The target was a ferredoxin-like protein from Alphaproteobacteria.

Target sequence: MTGLYQIRVVGGGEFTCGGDERVLLAMERCGAGDIGVGCRGGGCGICRVKVVEGDYRTGKMSAAKVSDSDLQAGYALACRLFPAGNLVIAVE

Starting antibody Fv, numbered sequentially along each chain: VH: EVQLVQSGAEVKKPGESLRISCKGSGYTSTSYDIEWVRQMPGKGLEWMGDINMDSGGATYSPSFQGHVTISADKSISTAYLQWSSLKASDTAMYYCARDPLTQLTRVFYWGQGTLVTVSS VL: DIVMTQTPLSLPVTPGEPASISCKSSQSLYLSFDRKNLLTWYLQKPGQSPQLLIYWASNRASGVPDRFSGSGSGTDFTLKISRVEAEDVGVYYCQNDLDLLSTFGQGTKLEIK

Predicted complex (target, then binder):
């Protein structure tokens, strides 16, 4: 996973993110601010987004904040979200 | 080759502060987690918490929240476990481990352990 | 927290005979999104750090002999050793790998009798 991908926020801006880069950190690196920032560790749930379009991977997240059914519906925490292609995401 | 090297054994008295370290080498990315695991003498493994090395974001087991601080200095690939005031019950072996970024990569590395002894 | 319960806690075994260790979780570890059971087995040999044996409930880690096998799904998991060897002595742990707030089973001490 070595490419740079375009992340677009519905009703917001866009920024680039590497395949091994956390989406939340890529947002901050690019000076964007559409996603809420909390613990940056996957436990608090503040950076919750819905992936509307595109391929991605996730790291471990709090099961209390993102359940299996949430994952099936496209929800993830941006601090544990990694793109595998261009993404379109929605913030809550 | 990936390695996790922990700081040496510590002998402390109750009430003293302590910071132990876990230094990683052999990889170029800081997009990984370091986990801390406690093993009290003769007991099993207890997950204490983890830290994202690139963001500094830490998550704690409820049993350890407020009792230890997990931190990182990514410029030297080092994670830390810290107590402000040690108790005798903190006597244990402490391991760090590298957890993969995603569930697709199953490469686990464990440090050699740091024995912490807290006694009067 | 997801509670992990191992049985037995002590497992004396005659060399060459099979061994079986059970691990039960308080919640399902099956993640349908990934089609995987996120349960990990470790062996901690005397005086050593833990070492990875099995990930995703049934996948052997690199270098682990094929006499080790993992099975199960959901909340019920089993680690089997088809023929125990002297080098297999140690404490076996299962770990919840589904939740960020990870948890270990109590451990199963395997000994040669």
């Amino acid at each position: 996973m070595t490419g740079l991908y375009q992340i677009r926020v519905v009703g917001g801006g866009e920024f680039t993110c590497g395949g091994d880069e956390r989406v939340l950190l890529a947002m901050e690196r690019c000076g964007a601010g559409d996603i809420g920032v909390g613990c940056r560790g996957g436990g608090c749930g503040i950076c919750r987004v819905k992936v509307v379009e595109g391929d991605y991977r996730t790291g471990k997240m709090s099961a209390a904040k993102v359940s299996d059914s949430d994952l099936q519906a496209g929800y993830a925490l941006a601090c544990r979200l990694f793109p595998a292609g261009n993404l379109v995401i929605a913030v809550e | 080759e990936v390695q996790l090297v922990q700081s040496g054994a510590e002998v402390k008295k109750p009430g003293e502060s302590l910071r132990i370290s876990c230094k990683g080498s052999g990889y170029t990315s800081t997009s990984y987690d370091i986990e801390w695991v406690r093993q009290m003498p003769g007991k099993g493994l207890e997950w204490m918490g983890d830290i994202n090395m690139d963001s500094g974001g830490a998550t704690y087991s409820p049993s350890f929240q407020g009792h230890v601080t997990i931190s990182a200095d990514k410029s030297i690939s080092t994670a830390y476990l810290q107590w402000s005031s040690l108790k005798a019950s903190d006597t244990a072996m402490y391991y760090c481990a590298r957890d993969p970024l995603t569930q697709l990569t199953r490469v686990f590395y464990w440090g050699q352990g740091t024995l912490v002894t807290v006694s009067s | 927290d997801i509670v992990m319960t191992q049985t037995p806690l002590s497992l004396p075994v005659t060399p060459g005979e099979p061994a079986s260790i059970s691990c039960k979780s308080s919640q399902s570890l099956y993640l349908s999104f990934d089609r995987k059971n996120l349960l990990t087995w470790y062996l901690q040999k005397p005086g050593q750090s833990p070492q990875l044996l099995i990930y995703w409930a049934s996948n052997r880690a690199s270098g682990v002999p094929d006499r080790f096998s993992g099975s199960g799904s959901g909340t019920d998991f089993t680690l089997k050793i088809s023929r125990v060897e002297a080098e297999d002595v140690g404490v076996y742990y299962c770990q919840n790998d589904l939740d960020l707030l990870s948890t270990f089973g109590q451990g199963t001490k395997l000994e040669i009798k």

All structures and outcomes described here were computed, and no affinity was measured.

Light-chain S32Y was expected to weaken binding greatly. In CDR-L1, S32 had hydrogen-bonded to target D68 and Q72 through both its backbone and its side chain. The variant could not be placed reliably on the target, possibly because this design could not accommodate a bulky ring in place of the small hydroxyl.

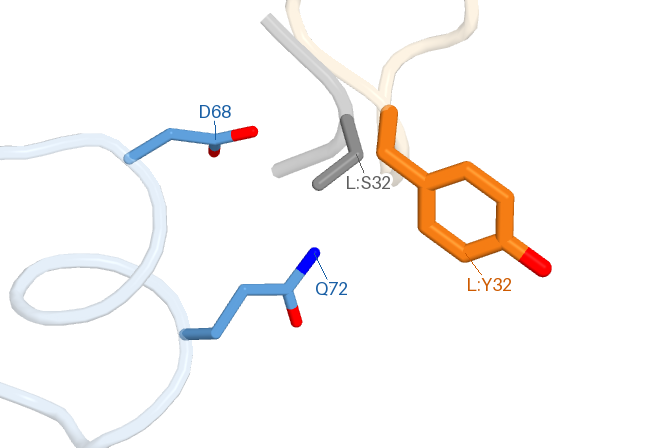
Light-chain S32Y laid onto the earlier pose, with the old side chain gray, the new one orange and target D68 and Q72 blue. Throughout, dashed lines are the polar contacts of just the one model drawn; only those that persist from model to model count as bonds in the text.

Introduced together, heavy-chain S31Q and T102I and light-chain L31F and L100S gave a much lower predicted affinity. Heavy-chain S31 had hydrogen-bonded to the backbone of target D20, and T102 had rested against target T58 and F82. Light-chain L31 had contacted target D68 and L71, while L100 lay against target G42 and M61 and shared a backbone hydrogen bond with M61. No dependable binding mode emerged, and the loss could not be assigned to any one substitution.

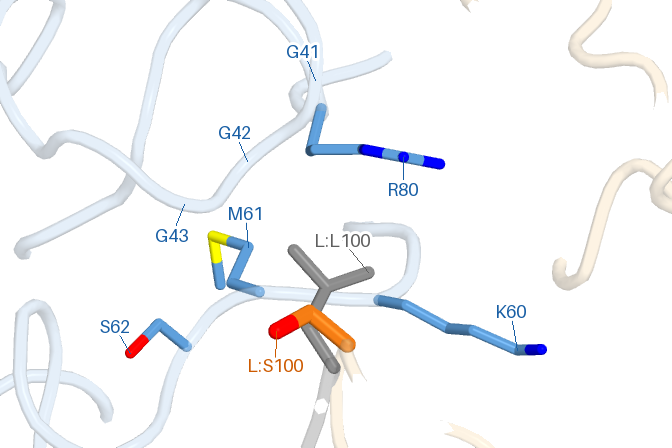
Light-chain L100S with target G41 to G43, K60 to S62 and R80.

The variant with heavy-chain S31A and Q103P was predicted to bind far worse. Alanine lacks the hydroxyl that S31 could offer to the backbone of target D20. Q103 had only grazed target T58, but proline could have reshaped CDR-H3. The modelled placement was too uncertain to test either explanation.

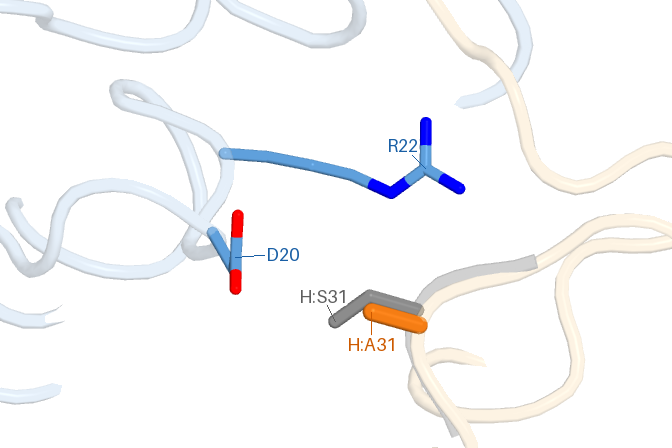
Heavy-chain S31A laid onto the earlier pose, with target D20 and R22.

Heavy-chain D54L was computed to be strongly destabilizing for binding. In CDR-H2, D54 had lain against target R22 and L25 and formed a salt bridge with R22. The variant had no well-defined pose, which suggested that the starting design relied on an acid beside this arginine.

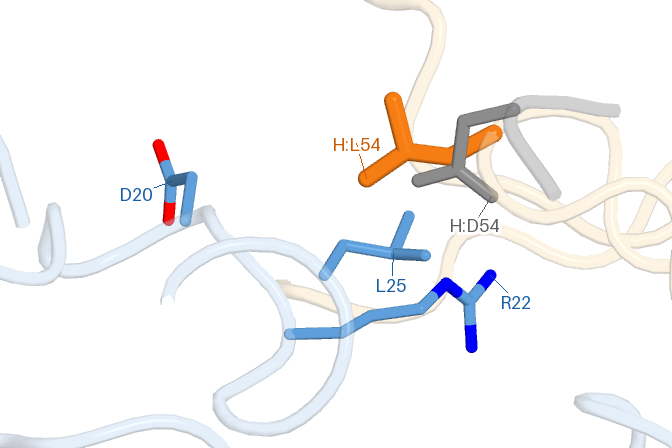
Heavy-chain D54L laid onto the earlier pose, with target D20, R22 and L25.

Heavy-chain G57Q with L104Y was expected to weaken binding greatly. G57 in CDR-H2 had skimmed target C39, R40 and G41, and L104 in CDR-H3 had leaned on target R57. Both substitutions added bulk and either might have crowded the interface, but no reliable complex was obtained to show this.

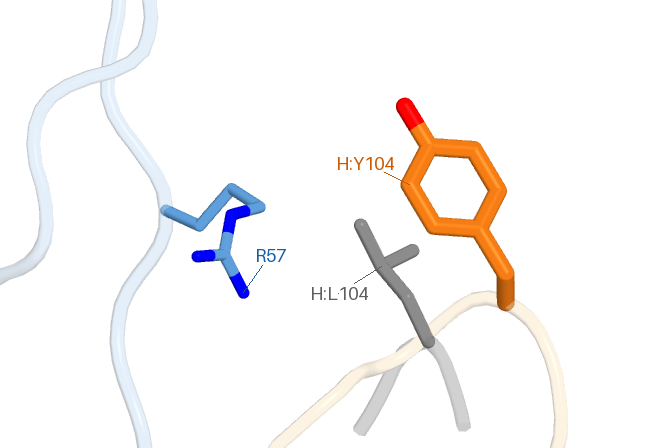
Heavy-chain L104Y laid onto the earlier pose, with target R57.

Introducing heavy-chain D54Q and T102W severely compromised the predicted affinity. Glutamine removed the charge that paired with target R22, and tryptophan put a large ring where threonine had met target T58 and F82. The pose was again uncertain. The result was consistent with a need for D54 in this design, although the two effects were not separated.

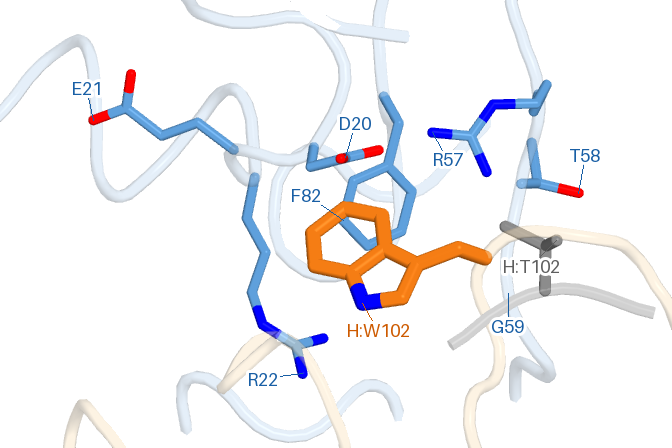
Heavy-chain T102W laid onto the earlier pose, with target D20 to R22, R57 to G59 and F82.

The heavy-chain D50Q variant was predicted to bind better and became the running best. At this CDR-H2 position, a salt bridge with target R80 gave way to a hydrogen bond with the same residue. That exchange alone did not explain the gain. Heavy-chain D33 had also paired with R80 in the starting design, so a neutral amide may have eased repulsion between neighboring acids.

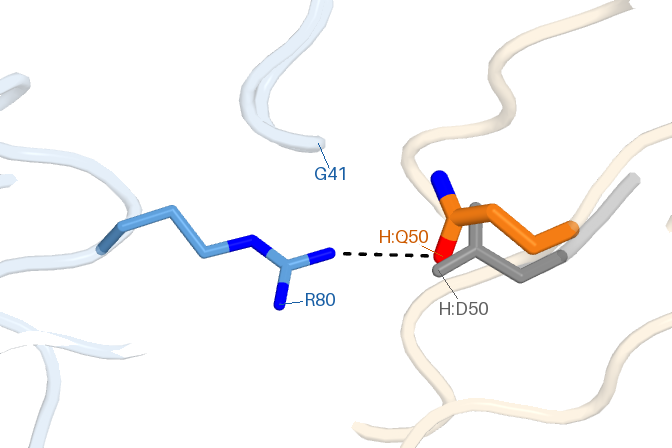
Heavy-chain D50Q with target G41 and R80.

Light-chain F33Y was computed to be about neutral for binding and was not retained. The CDR-L1 ring kept its contacts with target L71 and Q72 and its backbone hydrogen bond to target D68, but lost contact with target Y56. The added hydroxyl found no evident partner.

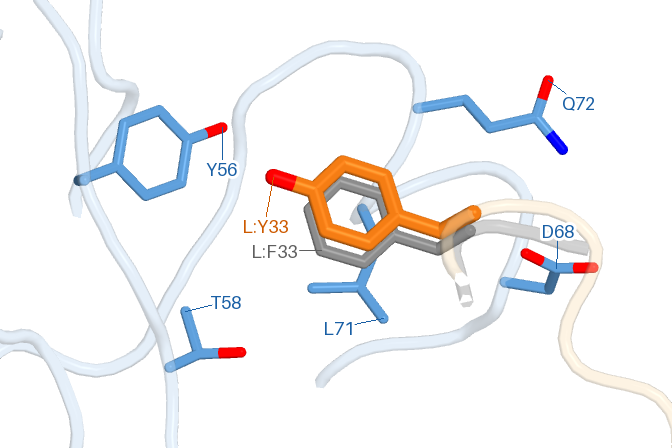
Light-chain F33Y with target Y56, T58, D68, L71 and Q72.

Heavy-chain N52D with light-chain F33Y was expected to improve binding, and both were carried forward. In the running best, N52 of CDR-H2 had simply rested against target R22, whereas D52 formed salt bridges with target R22 and R80. Light-chain Y33 retained contact only with target L71. Heavy-chain L101 gained a backbone hydrogen bond with target K60, while heavy-chain S31 and Q50 lost their bonds to target D20 and R80. Because F33Y alone had been neutral, the gain probably came from placing a carboxylate within reach of both arginines.

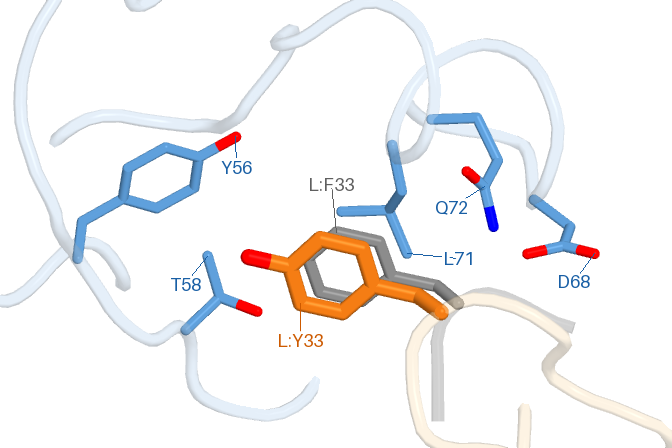
Light-chain F33Y, in the variant also carrying heavy-chain N52D, with target Y56, T58, D68, L71 and Q72.

Introduced together, heavy-chain A58V and light-chain S32N, Y33F and L100Y lowered the predicted affinity. Heavy-chain V58 lost the marginal contact of alanine with target C39. Light-chain N32 kept the backbone bond to target D68 but not the side-chain bonds to D68 and Q72, while F33 regained its earlier contacts. Y100 in CDR-L3 spread onto target G43 and S62 but lost the backbone hydrogen bond with target M61. Heavy-chain E35 gained a salt bridge with target K60, and heavy-chain L101 lost its bond to that residue. The lost hydrogen bonds may have outweighed the broader contact, but no substitution was isolated.

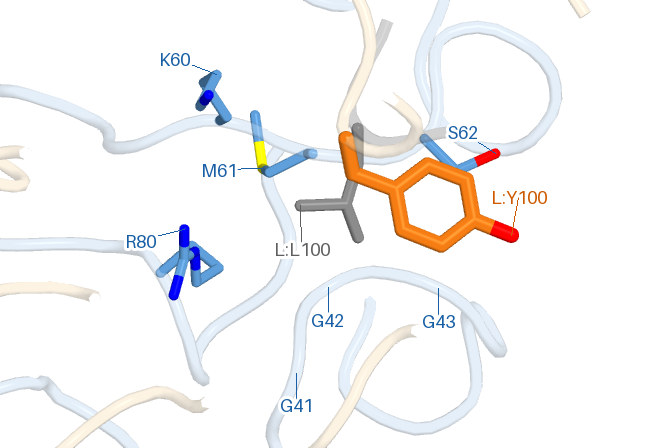
Light-chain L100Y with target G41 to G43, K60 to S62 and R80.

The light-chain S32Y variant, made this time from the current running best, showed no clear predicted gain or loss and was not retained. Y32 kept the backbone hydrogen bond to target D68 and replaced the side-chain bonds of serine with ring contact against target Q72. The contrast with the starting design suggested that tolerance for tyrosine depended on the rest of the interface.

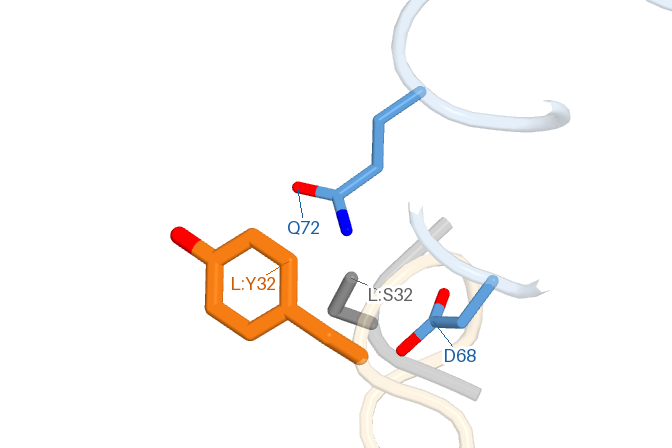
Light-chain S32Y with target D68 and Q72.

Heavy-chain S55M with light-chain S32Y, D99G and L101P was computed to be stabilizing for binding, and this variant became the running best. In CDR-H2, S55 had contacted target L25 and R40 and hydrogen-bonded to the R40 backbone. M55 gave up that bond but extended across target R22, L24, L25, R40 and C79, a patch whose leucines, cysteine and arginine stems should suit a long, flexible nonpolar chain. Light-chain Y32 hydrogen-bonded to the backbones of target L71 and Q72. In CDR-L3, G99 lost the bond that aspartate had made to target A63, and P101 made no lasting target contact.

Elsewhere, heavy-chain E35 and Q50 engaged target K60, and heavy-chain T59 bonded to the backbone of target G41. Heavy-chain D54 lost its salt bridge with target R22, and heavy-chain L101 lost its bond with K60. The methionine was a plausible contributor to the gain, but it was not tested alone.

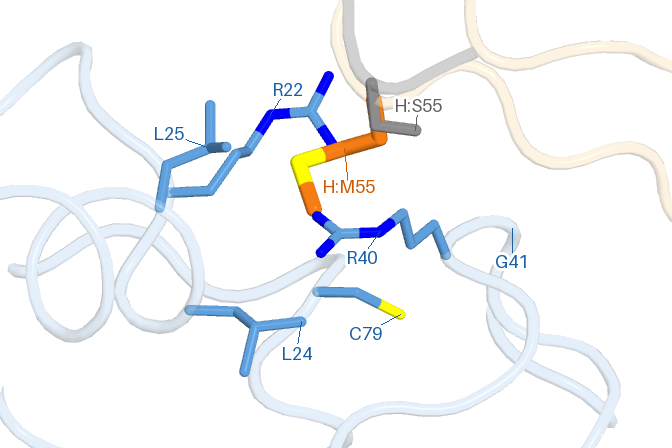
Heavy-chain S55M with target R22, L24, L25, R40, G41 and C79.

Heavy-chain D52E, D54Y and M55L with light-chain D97F were expected to weaken binding greatly. Heavy-chain E52 kept the salt bridge with target R22 but not with R80, Y54 met target L25, and the branched L55 reached only target R40. Light-chain F97 lay against target K60, where aspartate had formed a salt bridge. New CDR-H3 contacts with target R22, R57 and F82 apparently did not offset the combined loss of charge pairing and nonpolar coverage.

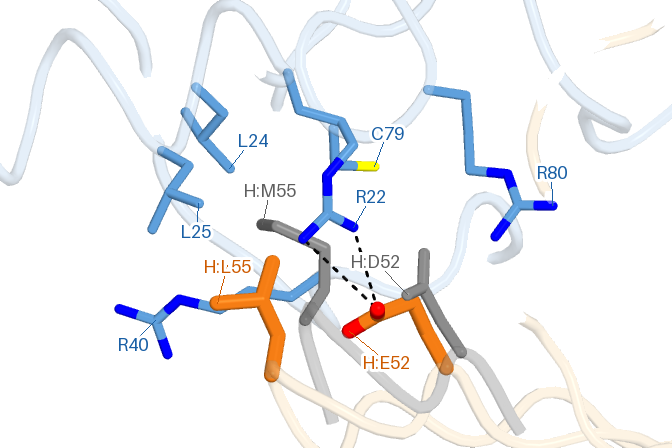
Heavy-chain M55L and D52E with target R22, L24, L25, R40, C79 and R80.

Introduced alone, light-chain L100N sharply reduced the predicted affinity. L100 had fitted against target G42, K60 and M61 and shared backbone hydrogen bonds with target M61 and A63. N100 made only glancing contacts, and heavy-chain Q50 and T59 lost their interactions with target K60 and G43. The leucine side chain probably held CDR-L3 in position for backbone pairing, which would also fit the poorer variants containing serine or tyrosine here.

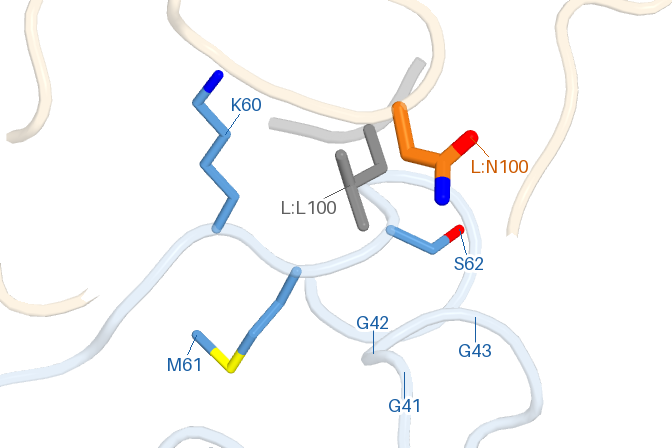
Light-chain L100N with target G41 to G43 and K60 to S62.

The heavy-chain D52L variant was predicted to bind far worse. Leucine contacted target R22, R40, G41 and R80 but could not replace the salt bridges with R22 and R80. Heavy-chain D33 and D54 picked up salt bridges with R22, while heavy-chain Q50 lost its bond to target K60. This single substitution indicated that charge at heavy-chain position 52 mattered more than the extent of contact.

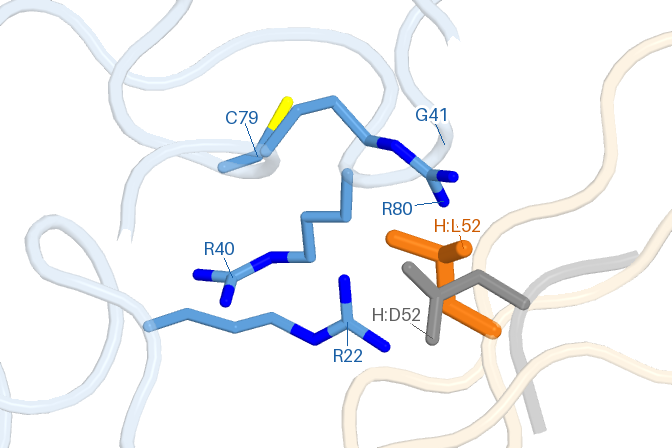
Heavy-chain D52L with target R22, R40, G41, C79 and R80.

Heavy-chain Q50D, M55S and D99I with light-chain Y32S were computed to be strongly destabilizing for binding. Heavy-chain D50 had no stable target partner, and S55 recovered its bond to the target R40 backbone but no longer reached R22, L24 or C79. Light-chain S32 returned to its bonds with target D68 and Q72. In CDR-H3, I99 could not form the salt bridge with target K60, and heavy-chain E35 also lost its bridge to that residue. Weaker engagement of K60 and the smaller nonpolar contact were both plausible causes.

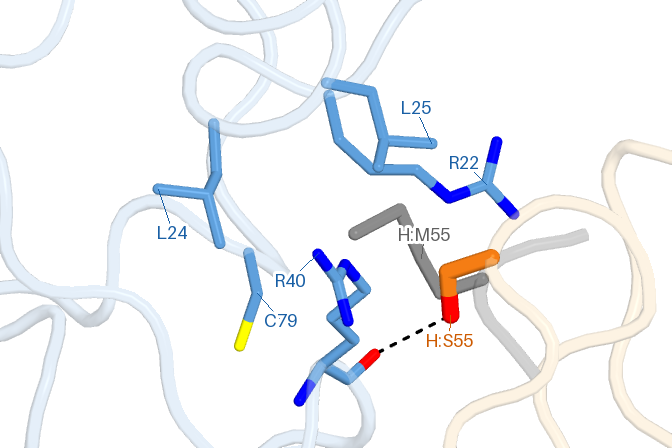
Heavy-chain M55S with target R22, L24, L25, R40 and C79.

The best design overall carried heavy-chain D50Q, N52D and S55M and light-chain S32Y, F33Y, D99G and L101P. It had a confidently modelled interface and was predicted to bind far better than the starting design.

Final sequence: VH: EVQLVQSGAEVKKPGESLRISCKGSGYTSTSYDIEWVRQMPGKGLEWMGQIDMDMGGATYSPSFQGHVTISADKSISTAYLQWSSLKASDTAMYYCARDPLTQLTRVFYWGQGTLVTVSS VL: DIVMTQTPLSLPVTPGEPASISCKSSQSLYLYYDRKNLLTWYLQKPGQSPQLLIYWASNRASGVPDRFSGSGSGTDFTLKISRVEAEDVGVYYCQNDLGLPSTFGQGTKLEIK

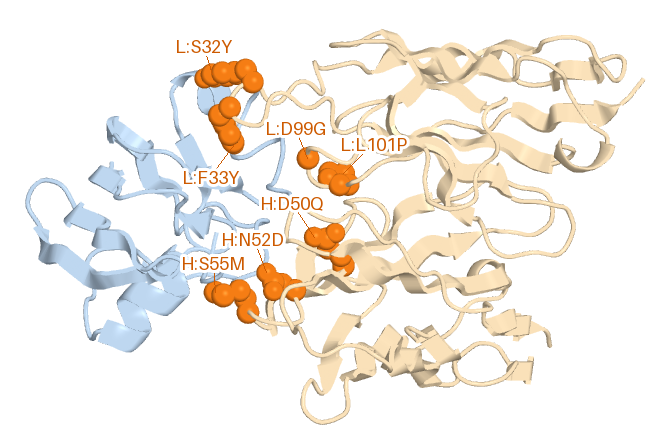
The final complex, with the target pale blue, the binder pale orange and the side chains that differ from the start as orange spheres.

Overall, the predictions favored a binder that met the target's basic residues with well-placed acids. Target R22 and R80 were best served by aspartate at heavy-chain position 52, with heavy-chain D33 also pairing with R80. Target K60 was surrounded by heavy-chain E35 and D99 and light-chain D97, while neutral glutamine was preferred over another acid at heavy-chain position 50. The favored nonpolar contacts were methionine at heavy-chain position 55, over target L24, L25 and C79, and leucine at light-chain position 100, against target G42, K60 and M61 with backbone bonds to M61 and A63. Tyrosines at light-chain positions 32 and 33, near target Y56, L71 and Q72, were compatible with the final interface, although neither helped alone.

The predictions argued most directly against a nonpolar residue at heavy-chain position 52 and a small polar one at light-chain position 100. Less directly, they disfavored removing the acids around target K60 or shortening heavy-chain M55. Removing heavy-chain D54 was also unfavorable in the starting design, where it paired with target R22.